# Fitting a Nanobody to a Greasy Helical Face with Charged Edges

How does a small protein hold a surface that is oily in the middle and charged around the rim? Greasy side chains suit the middle, but they gain little beside acids and bases; polar ones have the reverse problem. The target here is a bacterial TLP18.3/Psb32/MOLO-1 phosphatase superfamily protein, and the binder is a nanobody. All the structures and all the binding outcomes below are computed, not measured, so each is a prediction.

Target sequence: MEWSVRQGAPAELWQALVREAAARVGEPLDEPRESYLVFVLLRHQRDEQLLARTQALEWLHAQALPGSERSDALRDVGDRCLLIAGLYPGLAERRRVSVDYFIELGRGAYLGVAEAGRSGYATLFERLAGSYRELVRTLRAVRREAAFDLLEPASAARH

Starting nanobody sequence: QVQLVESGGGLVQAGGSLRLSCAASGFTLSSYDMGWYRQAPGKEREFVAAIISSDGDTYYADSVKGRFTISRDNAKNTVYLQMNSLKPEDTAVYYCAVNSLKSGDGTSLLMYWGQGTQVTVSS

Folding the sequences together gives this model.
């Protein structure tokens, strides 16, 4: 089966890949975290420039934003760092920046979302931050299963 | 002990210039991403400028682009903000801050903030 950015992989396909990968790395995800990881993967398919932004700058910008705008910006940083560390570790190497840099920045961003969030939302992002390395390992296992060019950054695909 | 100390603020007439300094101690400034921010009374904190450690690239808020320049002197462990063509709306307390990425345990939430320096632009 061929999937493409325009049509997007069905949510069921991503869910199956994530679930299998999480089980393979020995760290099965609960439903809220599994669903969120699937959401992040679906969002990536719809925004080919998501990984083109400098995450350090986006973090610095977020620190000046008010209320829900700050929380949304930090969530985006957390999502992008997760994708870079999990699916595109070669991007970190090409920029001469450690993968651990993205992990720490993204974990911190999710903690910022949790700190500003209400009950259920805060709990989810605390769990995402606390298991950030587990999520990265799951995405790396997903990467090993995927043979599609869609998992490469758009900028890298243009070479 | 990590410290950031801003200096160079003051009172200046519209159209004038000031140069702010942010001197760092307790860490090597060039190893970290950092930004300048400002906050006017009754307003929210606003991003002004950033310099990214990995490549030295600089970024500016639209409201200051072309008038302000961020720079770094690694020998003095200091970041500068050159502010030209100042306007009354630039009146604010200016802060420098650095992202503490090397803590390694989620304390990367930590932004180390300076004390701030007042800039007042009279018409």
């Amino acid at each position: 089966m061929e999937w493409s950015v325009r049509q997007g992989a069905p949510a069921e396909l991503w869910q199956a890949l994530v679930r299998e990968a999480a089980a393979r790395v020995g760290e099965p995800l609960d439903e809220p975290r599994e669903s969120y990881l699937v959401f992040v993967l679906l969002r990536h398919q719809r925004d080919e420039q998501l990984l083109a932004r400098t995450q350090a700058l986006e973090w610095l910008h977020a620190q000046a934003l008010p209320g829900s705008e700050r929380s949304d910006a930090l969530r985006d940083v957390g999502d992008r760092c997760l994708l870079i560390a999990g699916l595109y570790p070669g991007l970190a190497e090409r920029r001469r920046v450690s993968v651990d840099y993205f992990i720490e920045l993204g974990r911190g961003a999710y903690l910022g979302v949790a700190e500003a969030g209400r009950s259920g939302y805060a709990t989810l992002f605390e769990r995402l931050a606390g298991s950030y390395r587990e999520l990265v390992r799951t995405l790396r296992a997903v990467r090993r299963e995927a043979a599609f060019d869609l998992l490469e950054p758009a900028s890298a695909a243009r070479h | 002990q990590v410290q950031l100390v801003e200096s160079g603020g003051g009172l200046v007439q519209a159209g004038g210039s000031l140069r702010l300094s942010c001197a760092a101690s307790g860490f090597t400034l060039s190893s970290y991403d950092m930004g300048w921010y400002r906050q006017a009374p009754g307003k929210e904190r606003e991003f002004v400028a950033a310099i990214i450690s990995s490549d030295g690239d600089t970024y500016y808020a639209d409201s200051v682009k072309g008038r302000f320049t961020i720079s770094r002197d690694n020998a003095k462990n200091t970041v500068y903000l050159q502010m030209n063509s100042l306007k009354p709306e630039d009146t604010a307390v200016y802060y420098c801050a650095v992202n503490s990425l090397k803590s390694g345990d989620g304390t990367s939430l930590l932004m180390y903030w300076g004390q701030g320096t007042q800039v007042t632009v009279s018409s």

Numbering runs sequentially along each chain, not by an antibody scheme. The target's site is mostly helical: A56, L57, W59 and L60 form much of the oily part, with Y101, E104, L105, R107 and G108 alongside.

In the starting model, the binder's CDR3 lays N99, L109 and M111 against the target's W59. Its CDR2 puts I52 and Y59 on L57, and in CDR1 D33 hydrogen-bonds to Y101. From the framework, the Y37 side chain hydrogen-bonds to the backbone of L60, while F47 rests on H61. Each round swaps binder residues in the best design so far, called the parent.

## Round 1: I52T/G104D

What happens if CDR2's I52 becomes threonine while CDR3's G104 becomes aspartate? I52 sits against the target's A56 and L57; G104 has no steady partner. The pair is predicted to bind much more weakly, and the parent stays. The model cannot place the variant reliably, so there are no new contacts to read. Threonine is more polar than isoleucine, perhaps a poorer match for this oily patch.

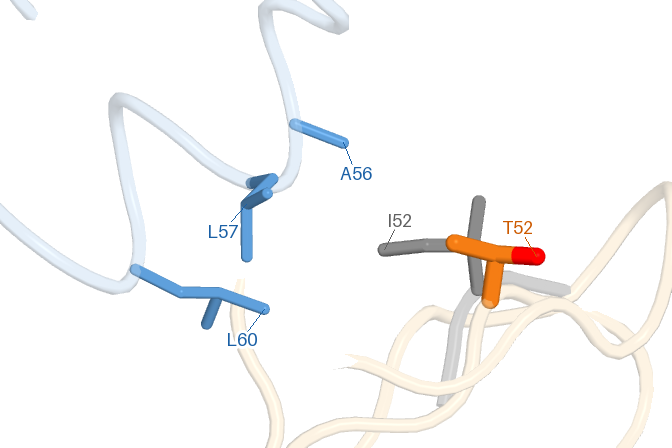
Close-up of I52T, laid onto the earlier design's pose, with the old side chain gray, the new one orange and target residues A56, L57 and L60 blue. In every panel, a dashed line is a polar contact in that particular model; the text counts only contacts that most of the models share.

## Round 2: K102Y/L109F

Would two aromatic rings serve CDR3 better? K102 has no lasting contact, while L109 lies on the target's W59 and G108. With both swaps, predicted affinity is far lower, and the parent is kept. Again the modelled binding position is too uncertain to interpret. Phenylalanine is bulkier than leucine, so crowding at 109 is one possible cause.

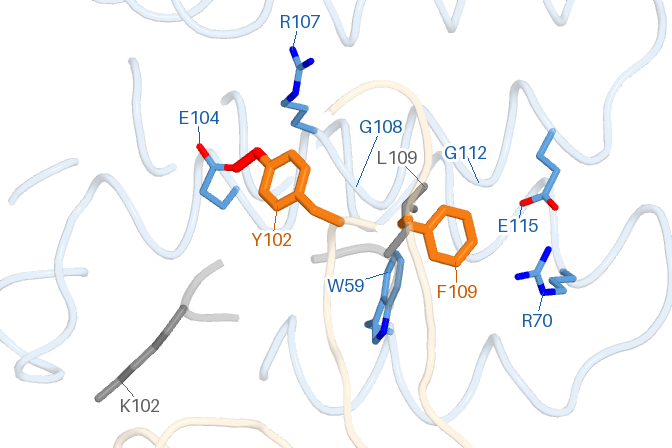
Close-up of K102Y and L109F, with target residues W59, R70, E104, R107, G108, G112 and E115.

## Round 3: L101F/L109S

What if the ring goes to position 101 instead, and 109 shrinks to serine? L101 only grazes the target's E104 and L105; L109 covers W59 and G108. This variant is a better predicted binder and becomes the parent. F101 now lies firmly against E104 and L105, whereas S109 holds nothing steadily and M111 loses L60. The larger aromatic surface at 101 may outweigh those losses, though the swaps were not separated.

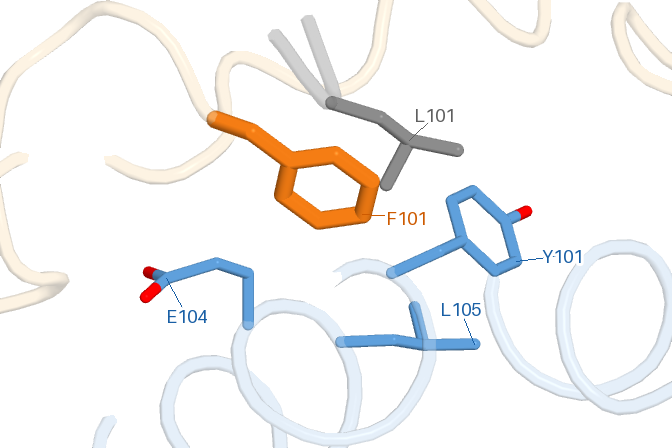
Close-up of L101F, with target residues Y101, E104 and L105.

## Round 4: S54Y/S108P

Can CDR2 reach further with tyrosine at 54, while proline replaces S108 in CDR3? Both serines make only glancing contact, S54 with the target's V97 and S108 with E115. The double swap is predicted to stabilize the complex, and it is the new parent. Y54 covers V97, Y101 and H159; P108 has no steady contact. D33 also regains A56, and M111 regains L60. Tyrosine's large, partly polar ring plausibly suits this mixed patch, but proline's share is unknown.

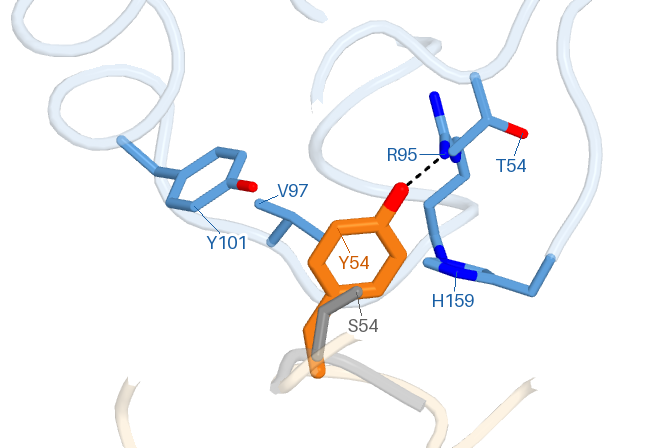
Close-up of S54Y, with target residues T54, R95, V97, Y101 and H159.

## Round 5: D105G/L110K

Does CDR3 gain from losing an acid at 105 and acquiring a base at 110? D105 touches nothing steadily, but L110 rests on the target's W59 and G108. The variant underperforms in silico, so the parent holds. Neither G105 nor K110 makes a steady contact. Charged lysine is a less natural partner for W59 than leucine, which may contribute.

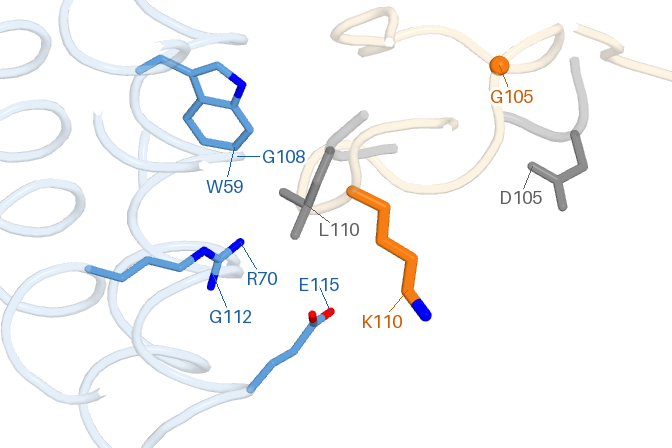
Close-up of D105G and L110K, with target residues W59, R70, G108, G112 and E115.

## Round 6: I52T/Y59D/L110N

How much polarity will the site accept? Here I52, on the target's A56, becomes threonine; Y59, on L57, becomes aspartate; and L110, on W59 and G108, becomes asparagine. The trio is predicted to destabilize the complex and is dropped. T52 shifts to L57, and D59 keeps L57 while adding a hydrogen bond to H61. N110 finds no steady partner, and F47 loses L57. The new hydrogen bond apparently does not repay the lost oily and aromatic surface.

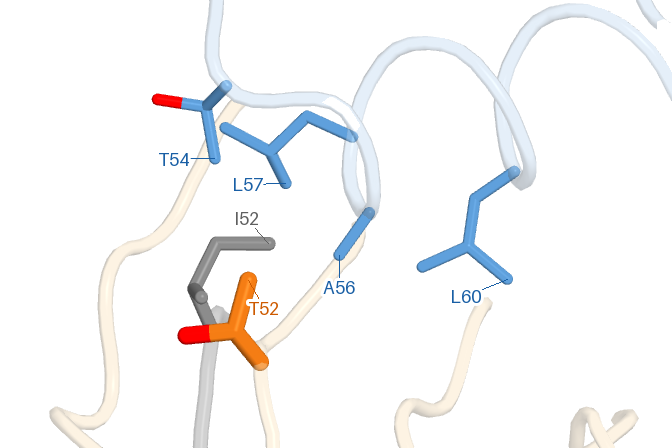
Close-up of I52T, with target residues T54, A56, L57 and L60.

## Round 7: Y59Q/F101I

Are rings needed at 59 and 101, or will other side chains do? Y59 covers the target's L57, and F101 covers Y101 and E104. Swapping in glutamine and isoleucine gives a much poorer predicted binder; the parent remains. Q59 still meets L57, and I101 meets E104 and L105, but F47 comes away from L57. Since contact persists at both positions, the loss of aromatic character is a reasonable suspect.

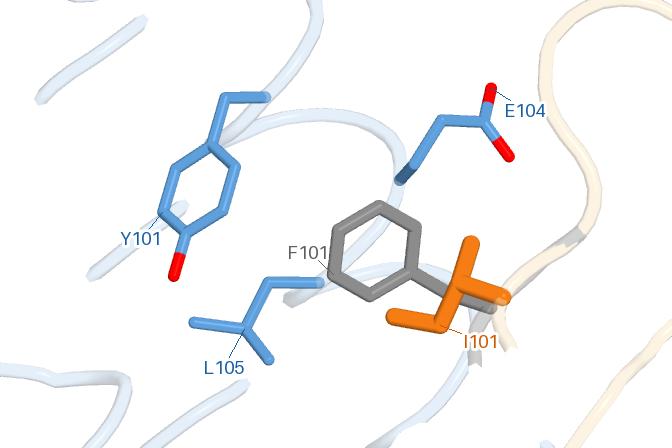
Close-up of F101I, with target residues Y101, E104 and L105.

## Round 8: S53N/Y54F/F101L

Can Y54 do without its hydroxyl, if S53 also becomes asparagine and F101 leucine? S53 barely meets the target's Y101, Y54 covers V97, Y101 and H159, and F101 covers Y101 and E104. Together the swaps are predicted to bind far more weakly, so none is kept. F54 retains only V97, while N53 and L101 hold nothing steadily. Phenylalanine is less polar than tyrosine, which may matter on this mixed patch.

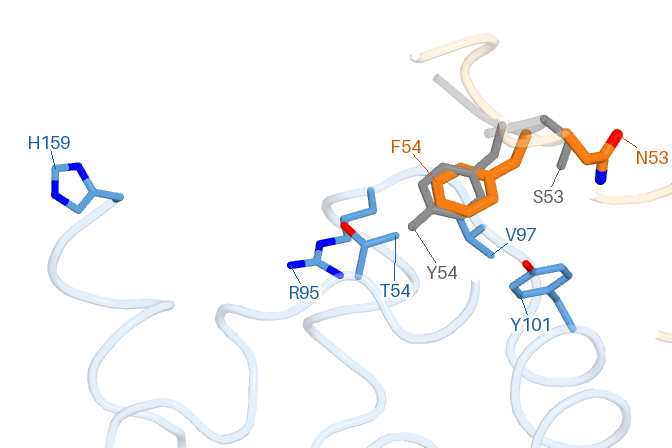
Close-up of S53N and Y54F, with target residues T54, R95, V97, Y101 and H159.

## Round 9: F101L/M111L

Is leucine a fair substitute at both 101 and 111? F101 lies on the target's Y101 and E104, and M111 on W59, L60 and Q63. Predicted affinity is much lower, leaving the parent unchanged. L101 now touches Y101 and L105; L111 keeps W59 and Q63 but gives up L60, and D33 loses A56. Leucine has no ring to match phenylalanine's, a likely handicap at 101.

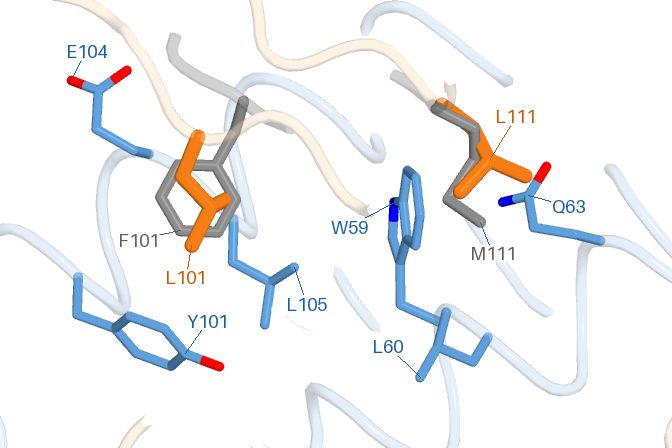
Close-up of F101L and M111L, with target residues W59, L60, Q63, Y101, E104 and L105.

## Round 10: D33E/N99R/F101P

What if three contact residues change character at once? D33 touches the target's A56 and hydrogen-bonds to Y101, N99 lies on W59, and F101 meets Y101 and E104. With glutamate, arginine and proline there, the design is predicted to destabilize the complex severely, and the parent survives. No trustworthy placement emerges. Each swap alters size or shape at a working contact, so the blame cannot be divided.

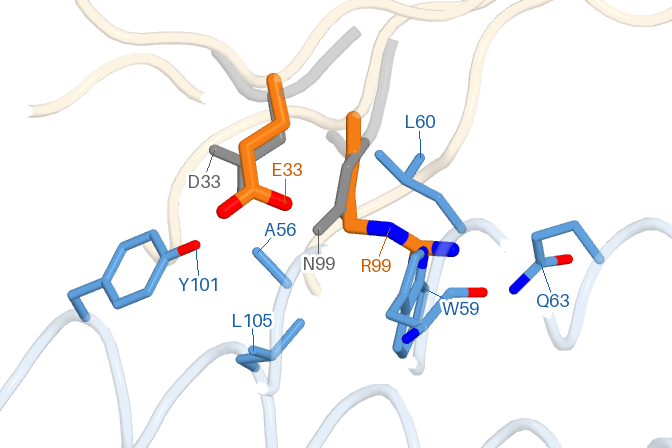
Close-up of D33E and N99R, laid onto the earlier design's pose, with target residues A56, W59, L60, Q63, Y101 and L105.

## Round 11: L29V/D105G/L110K

Does a valine at CDR1's L29 change the verdict on D105G/L110K? L29 and D105 have no steady contact, while L110 covers the target's W59 and G108. This time the variant outperforms the parent in silico and replaces it. V29 and G105 still touch nothing steadily, and K110 only brushes W59. Yet P108 now meets R107, and S109 meets W59 and forms a backbone-to-backbone hydrogen bond with E104; D33 loses A56. Only L29V separates this design from the one in round 5, but the contacts do not show how it helps.

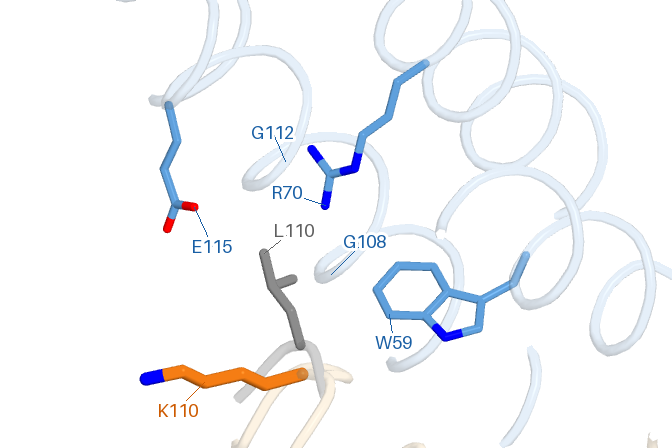
Close-up of L110K, with target residues W59, R70, G108, G112 and E115.

## Round 12: N99M/G106Q

Could CDR3 use a greasier 99 and a longer side chain at 106? N99 lies on the target's W59, and G106 hydrogen-bonds to R107 through its own backbone. The pair is a far poorer predicted binder, and the parent stays. The model finds no dependable position for it. Glutamine adds a side chain where glycine has none, which may disturb the loop.

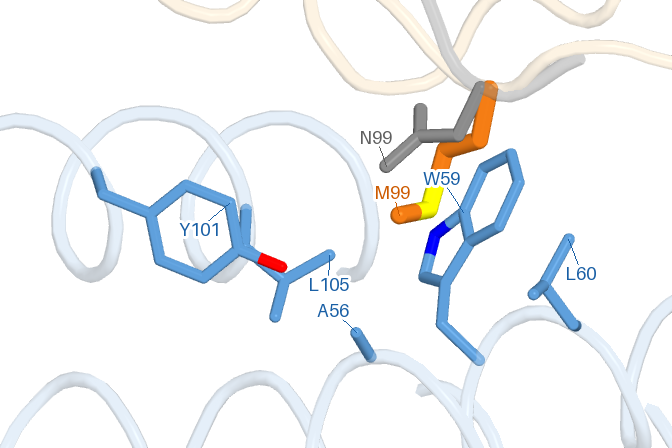
Close-up of N99M, with target residues A56, W59, L60, Y101 and L105.

## Round 13: I52Q/K102Y

Can glutamine stand in for I52 while tyrosine replaces K102? I52 rests on the target's A56, and K102 just reaches E104. The variant is predicted to bind much more weakly and goes no further. Its placement is unreliable too. Glutamine's polar end is a doubtful fit for the oily patch, though K102Y may share the blame.

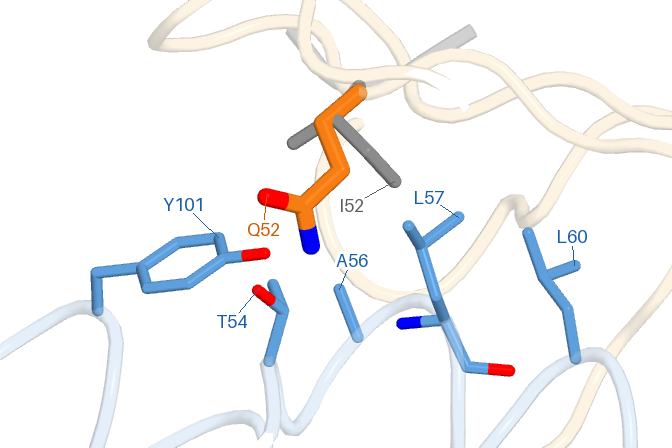
Close-up of I52Q, with target residues T54, A56, L57, L60 and Y101.

## Round 14: Y59A/F101S/S103D

What if two rings are cut back and an acid is added at 103? Y59 covers the target's L57, F101 covers Y101 and E104, and S103 skims D100 and E104. Predicted affinity falls steeply, and the parent is retained. A59 still meets L57, S101 barely reaches E104, and D103 holds nothing. F47 loses L57, and P108 loses R107. An acid facing two target acids probably meets repulsion.

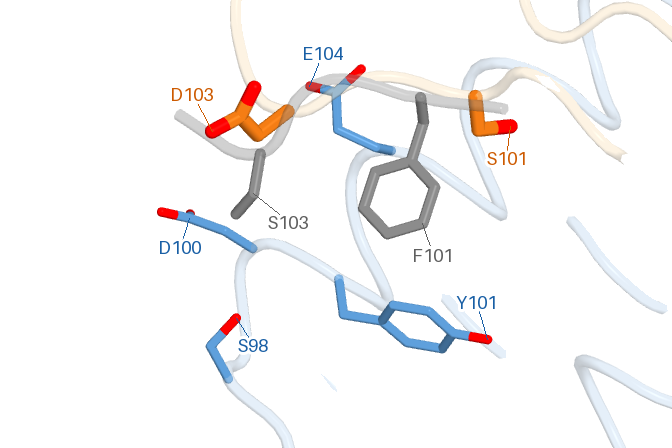
Close-up of F101S and S103D, with target residues S98, D100, Y101 and E104.

## Round 15: Y54D/Y59S

Could small polar groups replace both CDR2 tyrosines? Y54 covers the target's V97 and Y101, and Y59 covers L57. The double swap strongly underperforms in silico; the parent continues. D54 only grazes R95 and V97. S59 keeps L57 and hydrogen-bonds to H61, but F47 leaves L57 and S109 loses its backbone bond to E104. Even near a base, aspartate is perhaps too small to replace tyrosine's surface.

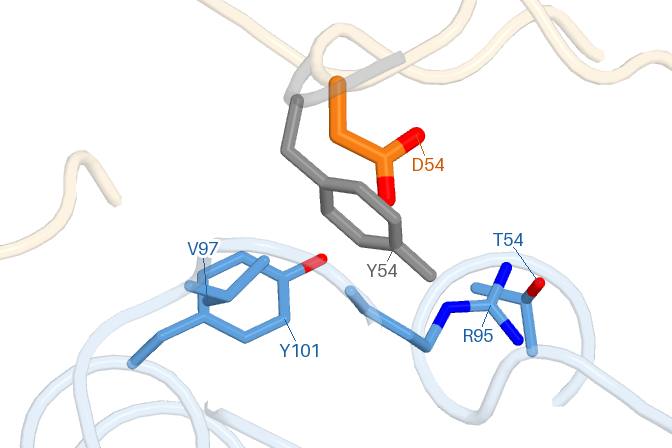
Close-up of Y54D, with target residues T54, R95, V97 and Y101.

## Round 16: F101K/S103N

Might a base at 101 suit the target's E104, with asparagine at 103? F101 lies on Y101 and E104, while S103 skims D100 and E104. The variant is a poorer predicted binder, so the parent stands. K101 touches Y101, E104 and L105, and N103 reaches V97. However, D33 loses Y101, and the S109 side chain loses its hydrogen bond to E104's backbone. Opposite charge at 101 seems not to make up for the missing ring.

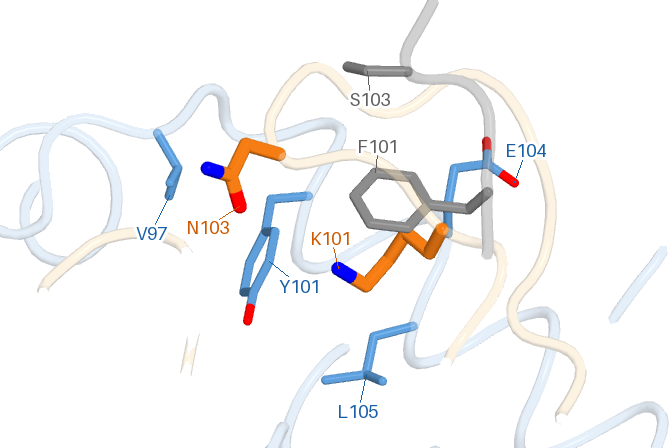
Close-up of F101K and S103N, with the old binder laid onto the new pose and target residues V97, Y101, E104 and L105.

## Round 17: S100I/K102G/M111I

Will CDR3 accept isoleucine at 100 and 111, with glycine at 102? S100 has no steady contact, K102 barely meets the target's E104, and M111 covers W59, L60 and Q63. The trio is predicted to bind more weakly and is set aside. I100 still touches nothing steadily, and G102 barely meets E104. I111 loses L60, while S109 loses W59 and its backbone bond to E104. Isoleucine's different shape may fit less well at 111, but the swaps came together.

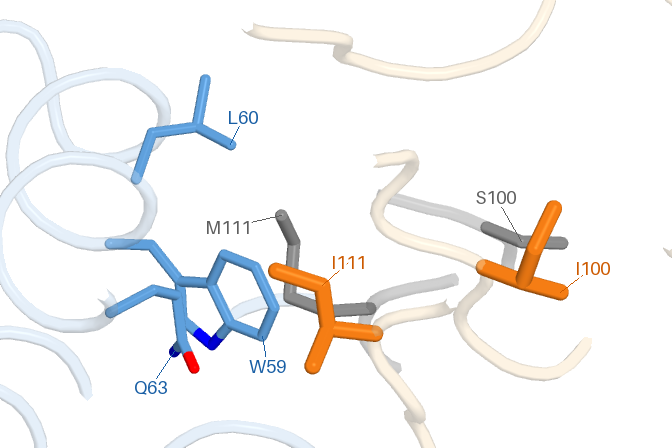
Close-up of S100I and M111I, with target residues W59, L60 and Q63.

## What this target wants from a binder

The best design overall is the round 11 parent, carrying L29V, S54Y, L101F, D105G, S108P, L109S and L110K. It is a far better predicted binder than the starting nanobody.

Final nanobody sequence: QVQLVESGGGLVQAGGSLRLSCAASGFTVSSYDMGWYRQAPGKEREFVAAIISYDGDTYYADSVKGRFTISRDNAKNTVYLQMNSLKPEDTAVYYCAVNSFKSGGGTPSKMYWGQGTQVTVSS

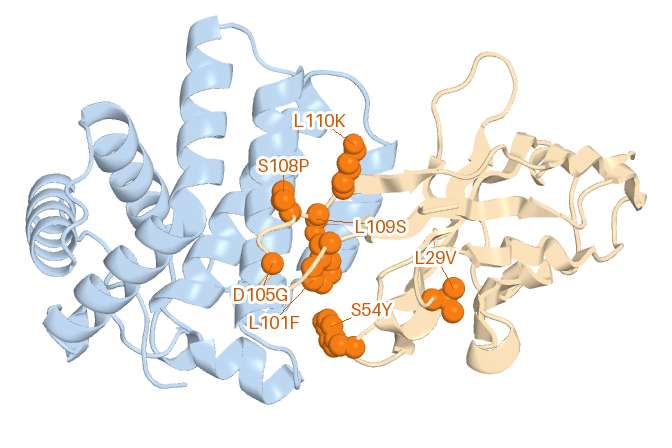
The whole final complex, with the target pale blue, the binder pale orange and the side chains that differ from the start shown as orange spheres.

The predictions favor a ring at binder position 101, beside the target's Y101 and E104. Leucine, isoleucine, serine, proline and lysine all fare worse there, though always in company. They also favor tyrosine at 54, over V97 and Y101; phenylalanine and aspartate both appear in losing sets.

Tyrosine at 59 looks worth keeping. Its replacements all still touch L57, yet each time F47 loses that same residue. At 52, oily isoleucine suits A56 better than threonine or glutamine appears to. M111 spans W59, L60 and Q63, and both leucine and isoleucine give up L60.

Small residues seem useful at 109 and 106: serine and glycine serve the final model, where the S109 side chain and backbone both bond to E104's backbone. D33 and N99 are best left alone, since the sets that changed them lost a reliable placement. So is K102, whose replacements all sit in losing sets.

What to avoid, on these predictions, is trading oily or aromatic surface for a lone polar contact, or placing an acid near D100 and E104. Position 110 needs more caution: lysine loses in one setting and wins beside V29, for reasons the contacts leave open.